# Covering the active-site face of thioredoxin with a small binder

The surface at stake is the active-site face of a bacterial thioredoxin, a small enzyme that reduces disulfide bonds in other proteins. The binder, a 92-residue minibinder, lay across three neighboring patches: the loop carrying the exposed active-site tryptophan, a second loop rich in nonpolar residues, and a strand edge that runs into the last helix. Every structure and every effect described here was computed, the effects from interface scores, and nothing was measured in the laboratory.

Target sequence, thioredoxin: MIKHTTNLNEFNELIKEGTVLVDFFASWCGPCKMIGPVLEEIDANKETTASIVKVDVDQAREIAMQYRIQVIPTLILFKNGSAVKKESGFMNKSRLLDFIEK

Starting binder sequence: GEEVEEVEESSGRRSNRLIVRVRSLESLLRAIRRVYREIKNSKAEEIIIELVYVNEDDEPSSQAMKLTPEISYEELEELLLEQFRELRRRAQ

In silico complex, binder last:
Amino acid sequence: MIKHTTNLNEFNELIKEGTVLVDFFASWCGPCKMIGPVLEEIDANKETTASIVKVDVDQAREIAMQYRIQVIPTLILFKNGSAVKKESGFMNKSRLLDFIEK
Amino acid sequence: GEEVEEVEESSGRRSNRLIVRVRSLESLLRAIRRVYREIKNSKAEEIIIELVYVNEDDEPSSQAMKLTPEISYEELEELLLEQFRELRRRAQ
């Protein structure tokens, strides 16, 4: 199940262990609207063991500032609390899976 | 060919949306001049730019950013060039 958070303490708990893909988005962002359904498909079909967390940058300004989010969508992959990959812009399903696994 | 499309916000012009579609660095540099003029002529409090790179196979890559009208030409150019290079790198 995809989780949403706007609270920095909750966010830190969500990324603390395992592999977590974080999607930074906003309602004004056209390409963000295209990536949402792809993430839902990946989650519904269990195509990754990574947890998926979505962060609305307008509602979670403290989180967005900490990670210096300038453009969206921005995807950050966390492993055991450490950001290991960051990429911005729309990604199709194949690219998202590669981002998570490779 | 570069394309810059202004999309007016329905909520009273607090935000102005510009969709910038480019296929090359040269077209981006031309688009930046037009975007800058649009930003400086805007009465909006926020500018939303959707940058779209279209590769040789007609596959788009896109992202969005929010700016204020006070951005300088040099700051706008640096930002858009950086994001264009990133979008193009990913399209390889």
């Amino acid at each position: 199940m995809i989780k949403h958070t706007t609270n920095l303490n909750e966010f830190n708990e969500l990324i603390k262990e395992g592999t977590v893909l974080v999607d930074f988005f906003a309602s004004w962002c056209g390409p963000c609207k295209m990536i949402g359904p792809v993430l839902e498909e990946i989650d519904a079909n269990k195509e990754t063991t990574a947890s998926i967390v979505k962060v609305d940058v307008d509602q979670a300004r403290e989180i967005a500032m900490q990670y210096r989010i300038q453009v969206i969508p921005t995807l950050i992959l966390f492993k055991n609390g450490s950001a290991v990959k960051k990429e911005s812009g729309f990604m199709n399903k194949s690219r998202l899976l590669d981002f998570i696994e490779k | 060919g570069e394309e810059v499309e202004e999309v007016e916000e329905s909520s009273g012009r607090r935000s102005n949306r510009l969709i910038v579609r480019v296929r090359s660095l040269e077209s981006l540099l031309r688009a930046i001049r037009r975007v800058y003029r649009e930003i400086k002529n805007s009465k909006a409090e926020e500018i939303i730019i959707e940058l779209v790179y279209v590769n040789e196979d007609d596959e788009p890559s896109s992202q969005a950013m929010k700016l204020t009208p006070e951005i300088s030409y040099e700051e706008l150019e640096e930002l858009l060039l950086e994001q264009f290079r990133e979008l193009r790198r990913r399209a390889q």

On the target, the first patch was Trp28, Cys29, Gly30 and Pro31, with Asp58 nearby. The second was Gln70 through Pro73, and the third ran from Glu87 to Asn92, with Arg95 beyond it. The binder met them mainly with two elements. Its strand 4 placed Ser62 and Ala64 where their backbones hydrogen-bonded with the backbones of target Phe90 and Ile72, while its helix 2 reached the third patch through Arg90. Strand 3 added Ile48 against Trp28 and Glu50 against Pro31.

In each round, a swap was made in the parent sequence, meaning the best design up to that point, and was kept only if it was predicted to improve on that parent.

## 1. E50K

Round 1 made the swap E50K, and its predicted effect was strongly unfavorable for binding. The parent sequence stayed as it was. Glu50, on binder strand 3, had rested against target Pro31; the lysine could not be placed with confidence. The swap reversed the side chain's charge, which may be why it was so poorly tolerated, although the contact with a proline does not itself show a need for charge.

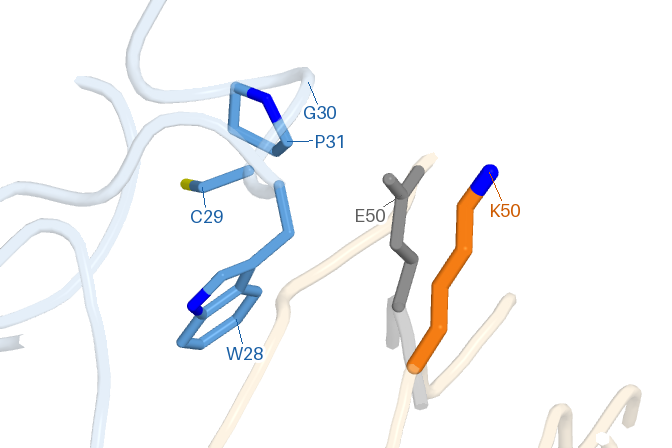
Close-up of E50K, with the old side chain in gray, the new one in orange and target residues Trp28, Cys29, Gly30 and Pro31 in blue. Throughout, dashed lines are the polar contacts of just the one model drawn; the text counts only contacts that most of the models share.

## 2. K66I

The modeled complex suggested that K66I, compared with the parent sequence, loosened binding to the target. The swap was not kept. Lys66, on binder strand 4, had lain against target Trp28 and formed a salt bridge with target Asp58. Isoleucine is nonpolar and uncharged, so it could not keep that ion pair, a likely reason for the loss. Its own position was modeled without confidence.

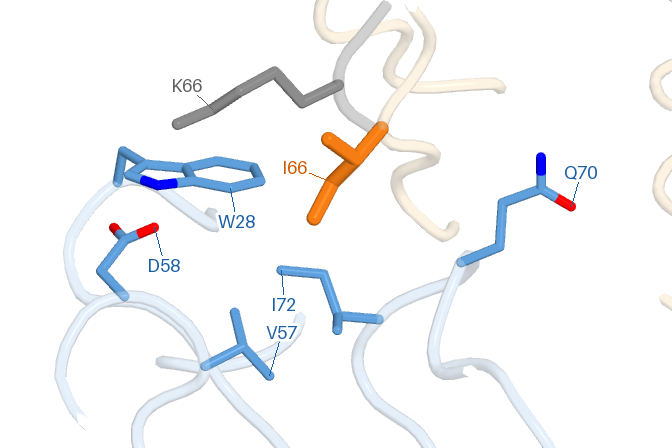
Close-up of K66I, with target residues Trp28, Val57, Asp58, Gln70 and Ile72.

## 3. E50Y

Round 3 returned to strand 3 with E50Y, and the variant was predicted to bind more weakly than the parent sequence, which was therefore retained. Tyrosine offered an aromatic ring in place of the carboxylate that had sat by target Pro31. Aromatic rings often pair well with prolines, but here the model settled on no reliable placement. The loss of negative charge may have mattered, as it could have in E50K.

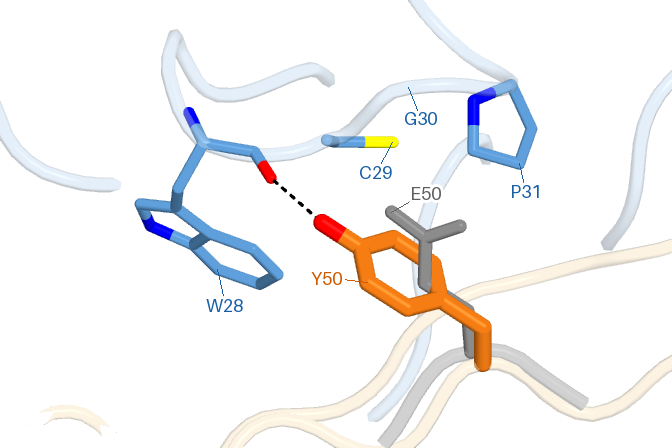
Close-up of E50Y, with target residues Trp28, Cys29, Gly30 and Pro31.

## 4. K66Y

In the K66Y variant, the binder's hold on the target was predicted to be much weaker, and the parent sequence carried on unchanged. Lys66 had combined contact with target Trp28 and a salt bridge to target Asp58. Tyrosine could in principle stack on a tryptophan, but it carries no positive charge to pair with the aspartate, and its placement was uncertain. As with K66I, losing that charge is a plausible cause.

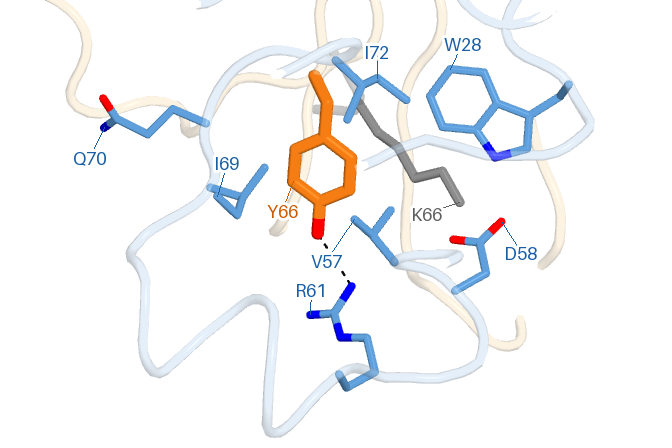
Close-up of K66Y, with target residues Trp28, Val57, Asp58, Arg61, Ile69, Gln70 and Ile72.

## 5. A91L

For A91L, the predicted outcome was a gain of affinity, and the swap was carried into the parent sequence. Residue 91 sat near the end of binder helix 2, where both the alanine and the leucine made only slight contact with target Arg95. Neighboring Arg90 lost its packing against target Glu87 and Arg95, along with a close approach of like charges to Arg95. Relief of that repulsion could have helped, but the contacts do not settle the matter.

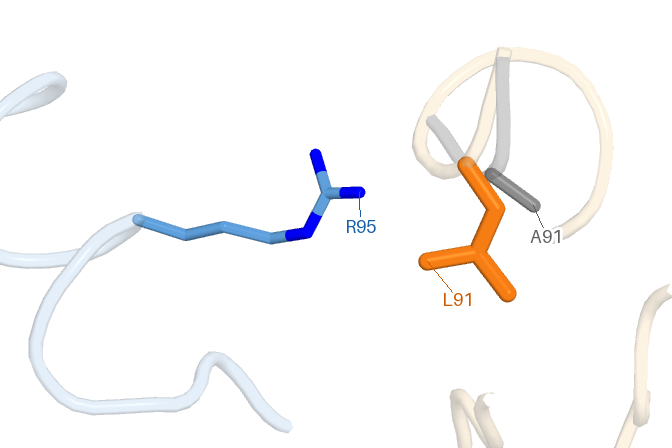
Close-up of A91L, with target residue Arg95.

## 6. R17K

Round 6 tried R17K on binder strand 2, with a predicted effect that was essentially neutral for binding. The swap was not adopted. Arginine and lysine both made light contact with target Trp28 and Gly30, and both are long and positively charged, which probably explains why little changed. Elsewhere, binder Glu86 and Arg90 came near target residues of their own charge, Glu87 and Arg95, and Arg90 also regained packing against Arg95.

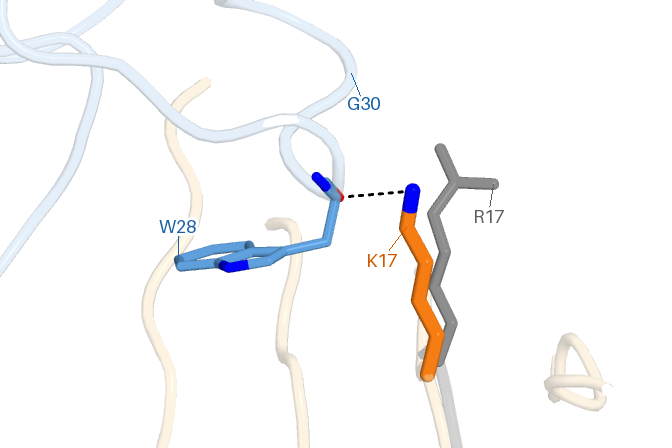
Close-up of R17K, with target residues Trp28 and Gly30.

## 7. Q83V

The modeled complex suggested that Q83V, on binder helix 2, loosened binding relative to the parent sequence, so glutamine stayed. Gln83 had packed against target Val71, and the shorter valine kept only a glancing contact there. Binder Ser62 also lost its contact with target Pro31 and its backbone pairing with target Phe90. The simplest reading is that valine was too short to fill the glutamine's place, even though its nonpolar character suited Val71.

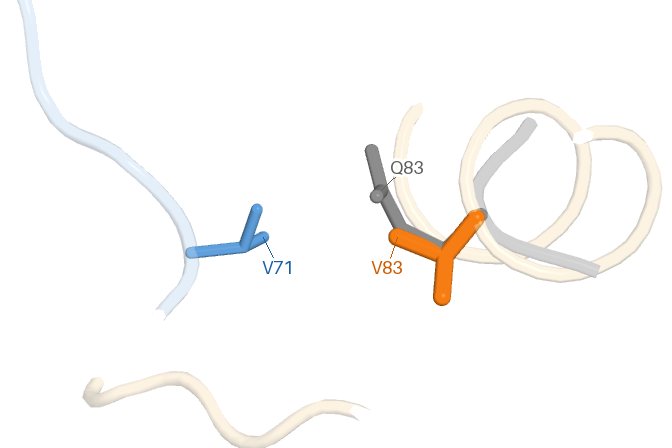
Close-up of Q83V, with target residue Val71.

## 8. E50S

Round 8 tried E50S, and the variant was predicted to bind more weakly than the parent sequence, which remained in place. Serine is small, polar and uncharged, and it kept no lasting contact with the target where Glu50 had rested against Pro31. With lysine, tyrosine and now serine all disfavored, the shared feature was loss of the glutamate's negative charge, though no contact in the model showed what that charge was serving.

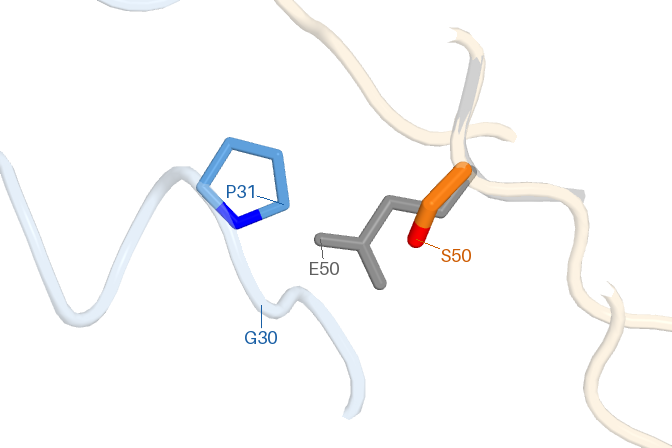
Close-up of E50S, with target residues Gly30 and Pro31.

## 9. Q63S

In the Q63S variant, the binder's hold on the target was predicted to be much stronger, and the swap joined A91L in the parent sequence. Gln63, on binder strand 4, had packed against target Val71. The smaller serine only brushed Pro31, Val71, Ile72, Pro73 and Gly89 of the target. Meanwhile, the side chains of binder Ser61 and Glu86 gained hydrogen bonds to the backbones of target Phe90 and Ser88. A less bulky residue may have let the surroundings settle closer, an inference from those gains.

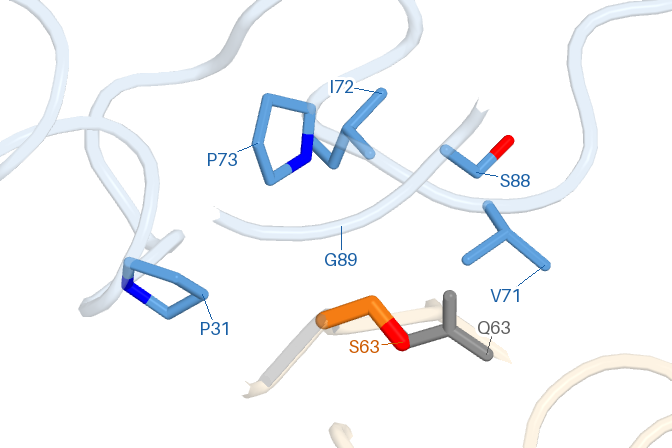
Close-up of Q63S, with target residues Pro31, Val71, Ile72, Pro73, Ser88 and Gly89.

## 10. Y73F

For Y73F, at the start of binder helix 2, the predicted outcome was no real change in affinity, and the tyrosine was kept. Neither side chain had a lasting contact with the target. The swap removed a single hydroxyl group from an aromatic ring that lay away from the interface, so a negligible effect was unsurprising.

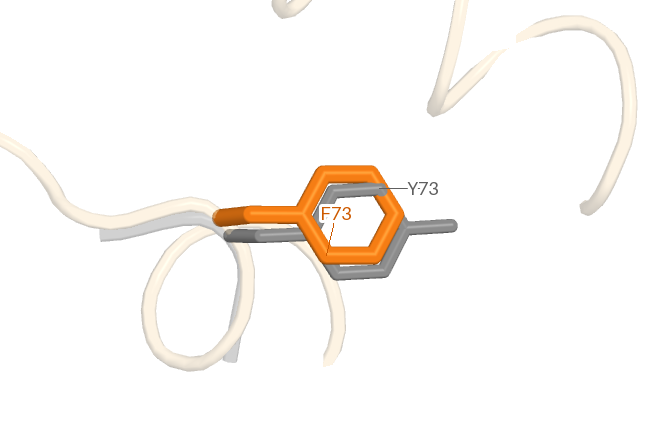
Close-up of Y73F, where no target residue is close enough to be drawn.

## 11. A64E

Round 11 put a glutamate into the middle of binder strand 4 with A64E, and the predicted effect was severely unfavorable for binding. The parent sequence was unchanged. Ala64 had lain against target Trp28 and Cys29, with its backbone paired to that of target Ile72. The glutamate had no dependable placement. A longer, charged side chain was probably a poor fit for a spot that had held a small nonpolar one.

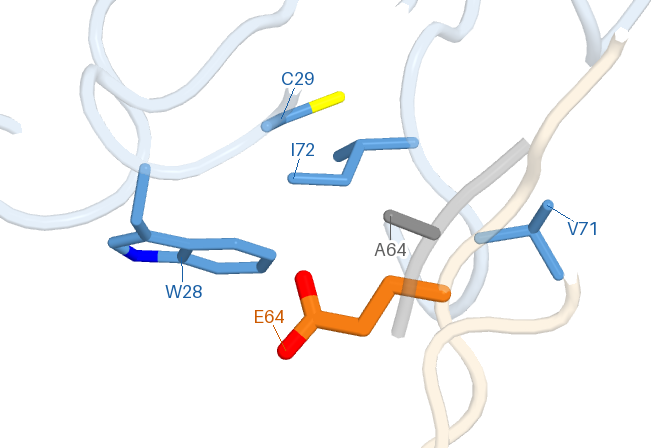
Close-up of A64E, with target residues Trp28, Cys29, Val71 and Ile72.

## 12. M65G

The modeled complex suggested that M65G, next door on strand 4, greatly loosened binding compared with the parent sequence, so the methionine stayed. Met65 had packed against target Val71. Glycine, with no side chain to offer, left only faint contact with Trp28 and Gln70, and binder Ala64 lost its packing on target Cys29. Loss of nonpolar contact is the likely cause.

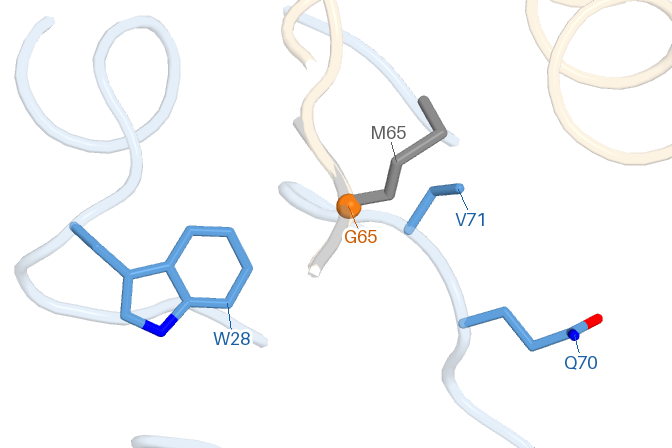
Close-up of M65G, with target residues Trp28, Gln70 and Val71.

## 13. S62M

Round 13 tested S62M, and the variant was predicted to bind about as well as the parent sequence, so it was not taken up. Methionine kept the contact with target Pro31 and the backbone pairing with Phe90, and it reached Met34 and the Phe90 side of the site as well. Binder Glu50, Gln83 and Glu86 also gained hydrogen bonds to target Gly30 or Ser88. The contacts do not explain why these additions brought no predicted benefit.

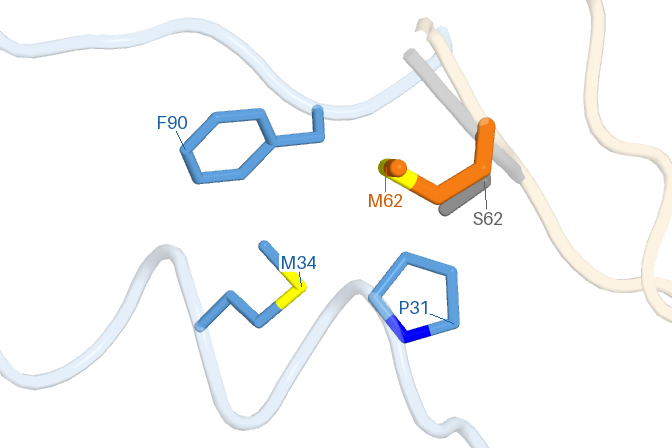
Close-up of S62M, with target residues Pro31, Met34 and Phe90.

## 14. R90L

In the R90L variant, the binder's hold on the target was predicted to be stronger, and the swap was added to the parent sequence. Arg90, on binder helix 2, had formed a salt bridge with target Glu87 and packed against Met91 and Arg95. Leucine gave up the salt bridge, kept Met91, added Gly89 and preserved the backbone hydrogen bond to Arg95. Binder Gln83 gained a hydrogen bond to the backbone of target Ser88, while Glu86 lost its own. Leucine's nonpolar match to Met91, without a positive charge beside Arg95, may have outweighed the lost ion pair.

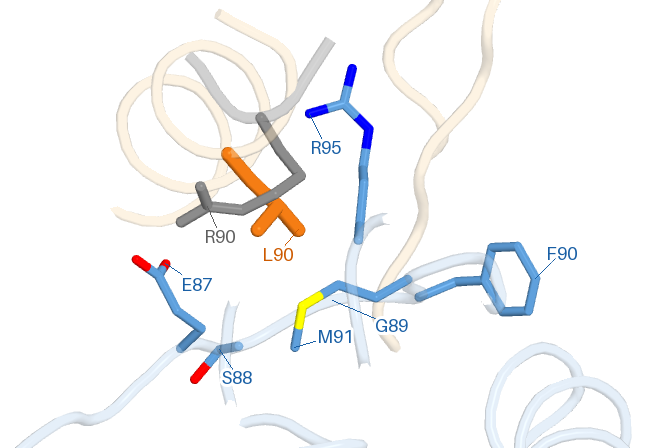
Close-up of R90L, with target residues Glu87, Ser88, Gly89, Phe90, Met91 and Arg95.

## 15. S61T

For S61T, on binder strand 4, the predicted outcome was no appreciable change in affinity, and serine was retained. Both side chains hydrogen-bonded to the backbone of target Phe90. Threonine kept the hydroxyl group and added only a methyl, which fits the similar result.

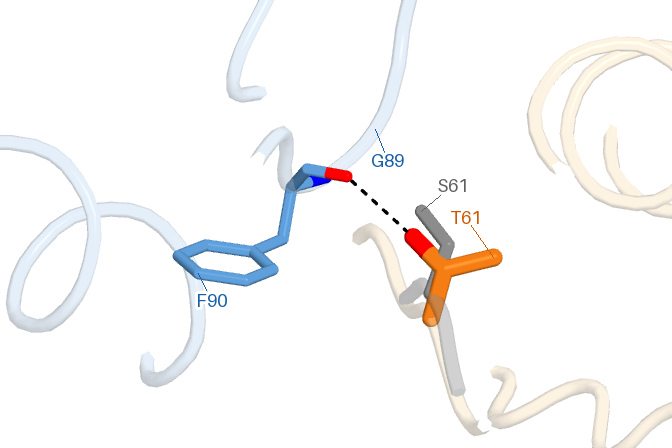
Close-up of S61T, with target residues Gly89 and Phe90.

## 16. S62A

Round 16 revisited position 62 with S62A, and its predicted effect was close to neutral for binding. The parent sequence kept its serine. Alanine preserved both the contact with target Pro31 and the backbone pairing with target Phe90. The serine hydroxyl therefore seemed dispensable, consistent with the backbone doing much of the work here.

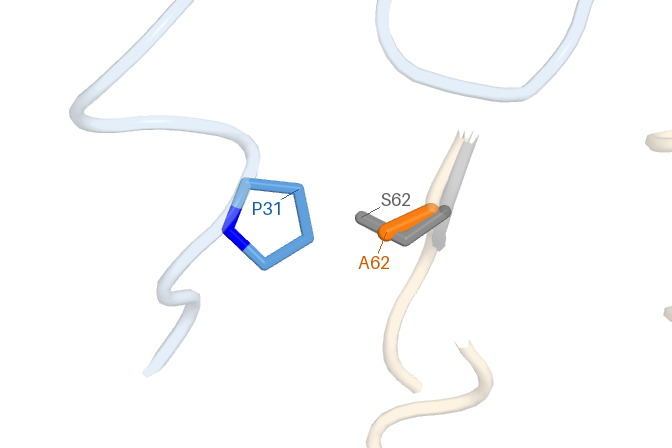
Close-up of S62A, with target residue Pro31.

## 17. L79I

The modeled complex suggested that L79I, on binder helix 2, left binding to the target about the same as in the parent sequence, and the swap was not kept. Leu79 had only grazed target Val71, and isoleucine made no lasting contact. The two are equally nonpolar and similar in size, which fits a small effect. Gln83 lost its hydrogen bond to the Ser88 backbone, yet the prediction hardly moved.

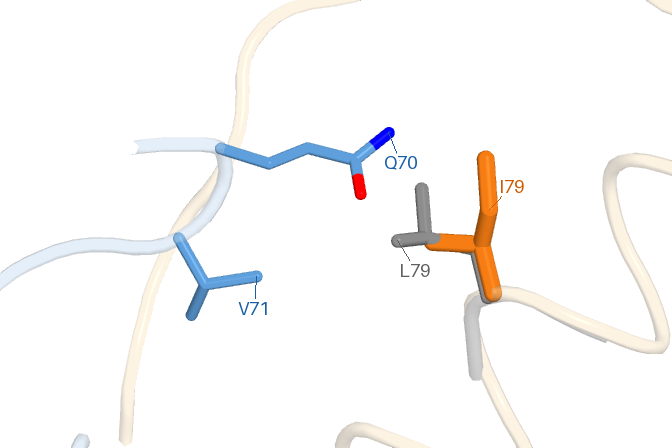
Close-up of L79I, with target residues Gln70 and Val71.

## The resulting design

The best design overall was the starting sequence carrying Q63S/R90L/A91L, predicted to bind far better than the start.

Final binder sequence: GEEVEEVEESSGRRSNRLIVRVRSLESLLRAIRRVYREIKNSKAEEIIIELVYVNEDDEPSSSAMKLTPEISYEELEELLLEQFRELRRLLQ

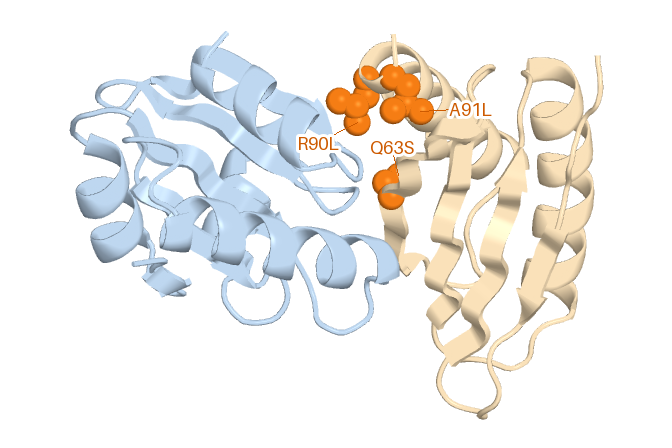
The whole final complex, with the target in pale blue, the binder in pale orange and the side chains that differ from the start as orange spheres.

## What this target wants from a binder

The predictions favored a binder strand laid along the active-site face, with its backbone paired to target Ile72 and Phe90. At position 64, beside Trp28 and Cys29, they favored a small nonpolar residue such as alanine and strongly disfavored glutamate. At 65, a side chain able to cover Val71 was favored: methionine served, and glycine did not. Position 63 favored a small serine over glutamine. Position 62 was forgiving, since serine, alanine and methionine scored alike, and 61 accepted either hydroxyl-bearing residue.

At the edges, charge seemed to matter. Lysine at 66 was favored over isoleucine and tyrosine, perhaps for its charge near Asp58, although that salt bridge was not among the final model's contacts. Glutamate at 50 was favored over lysine, tyrosine and serine, for reasons the contacts left open. Position 17 accepted arginine or lysine.

On the helix, the predictions favored glutamine over valine at 83, and leucine at both 90 and 91. The leucine at 90 had a clear nonpolar partner in Met91; the one at 91 had no such evident explanation. Things to avoid, on this evidence, were a bulky charge against Trp28 and Cys29, a bare glycine opposite Val71, and the assumption that every added contact or salt bridge must improve binding.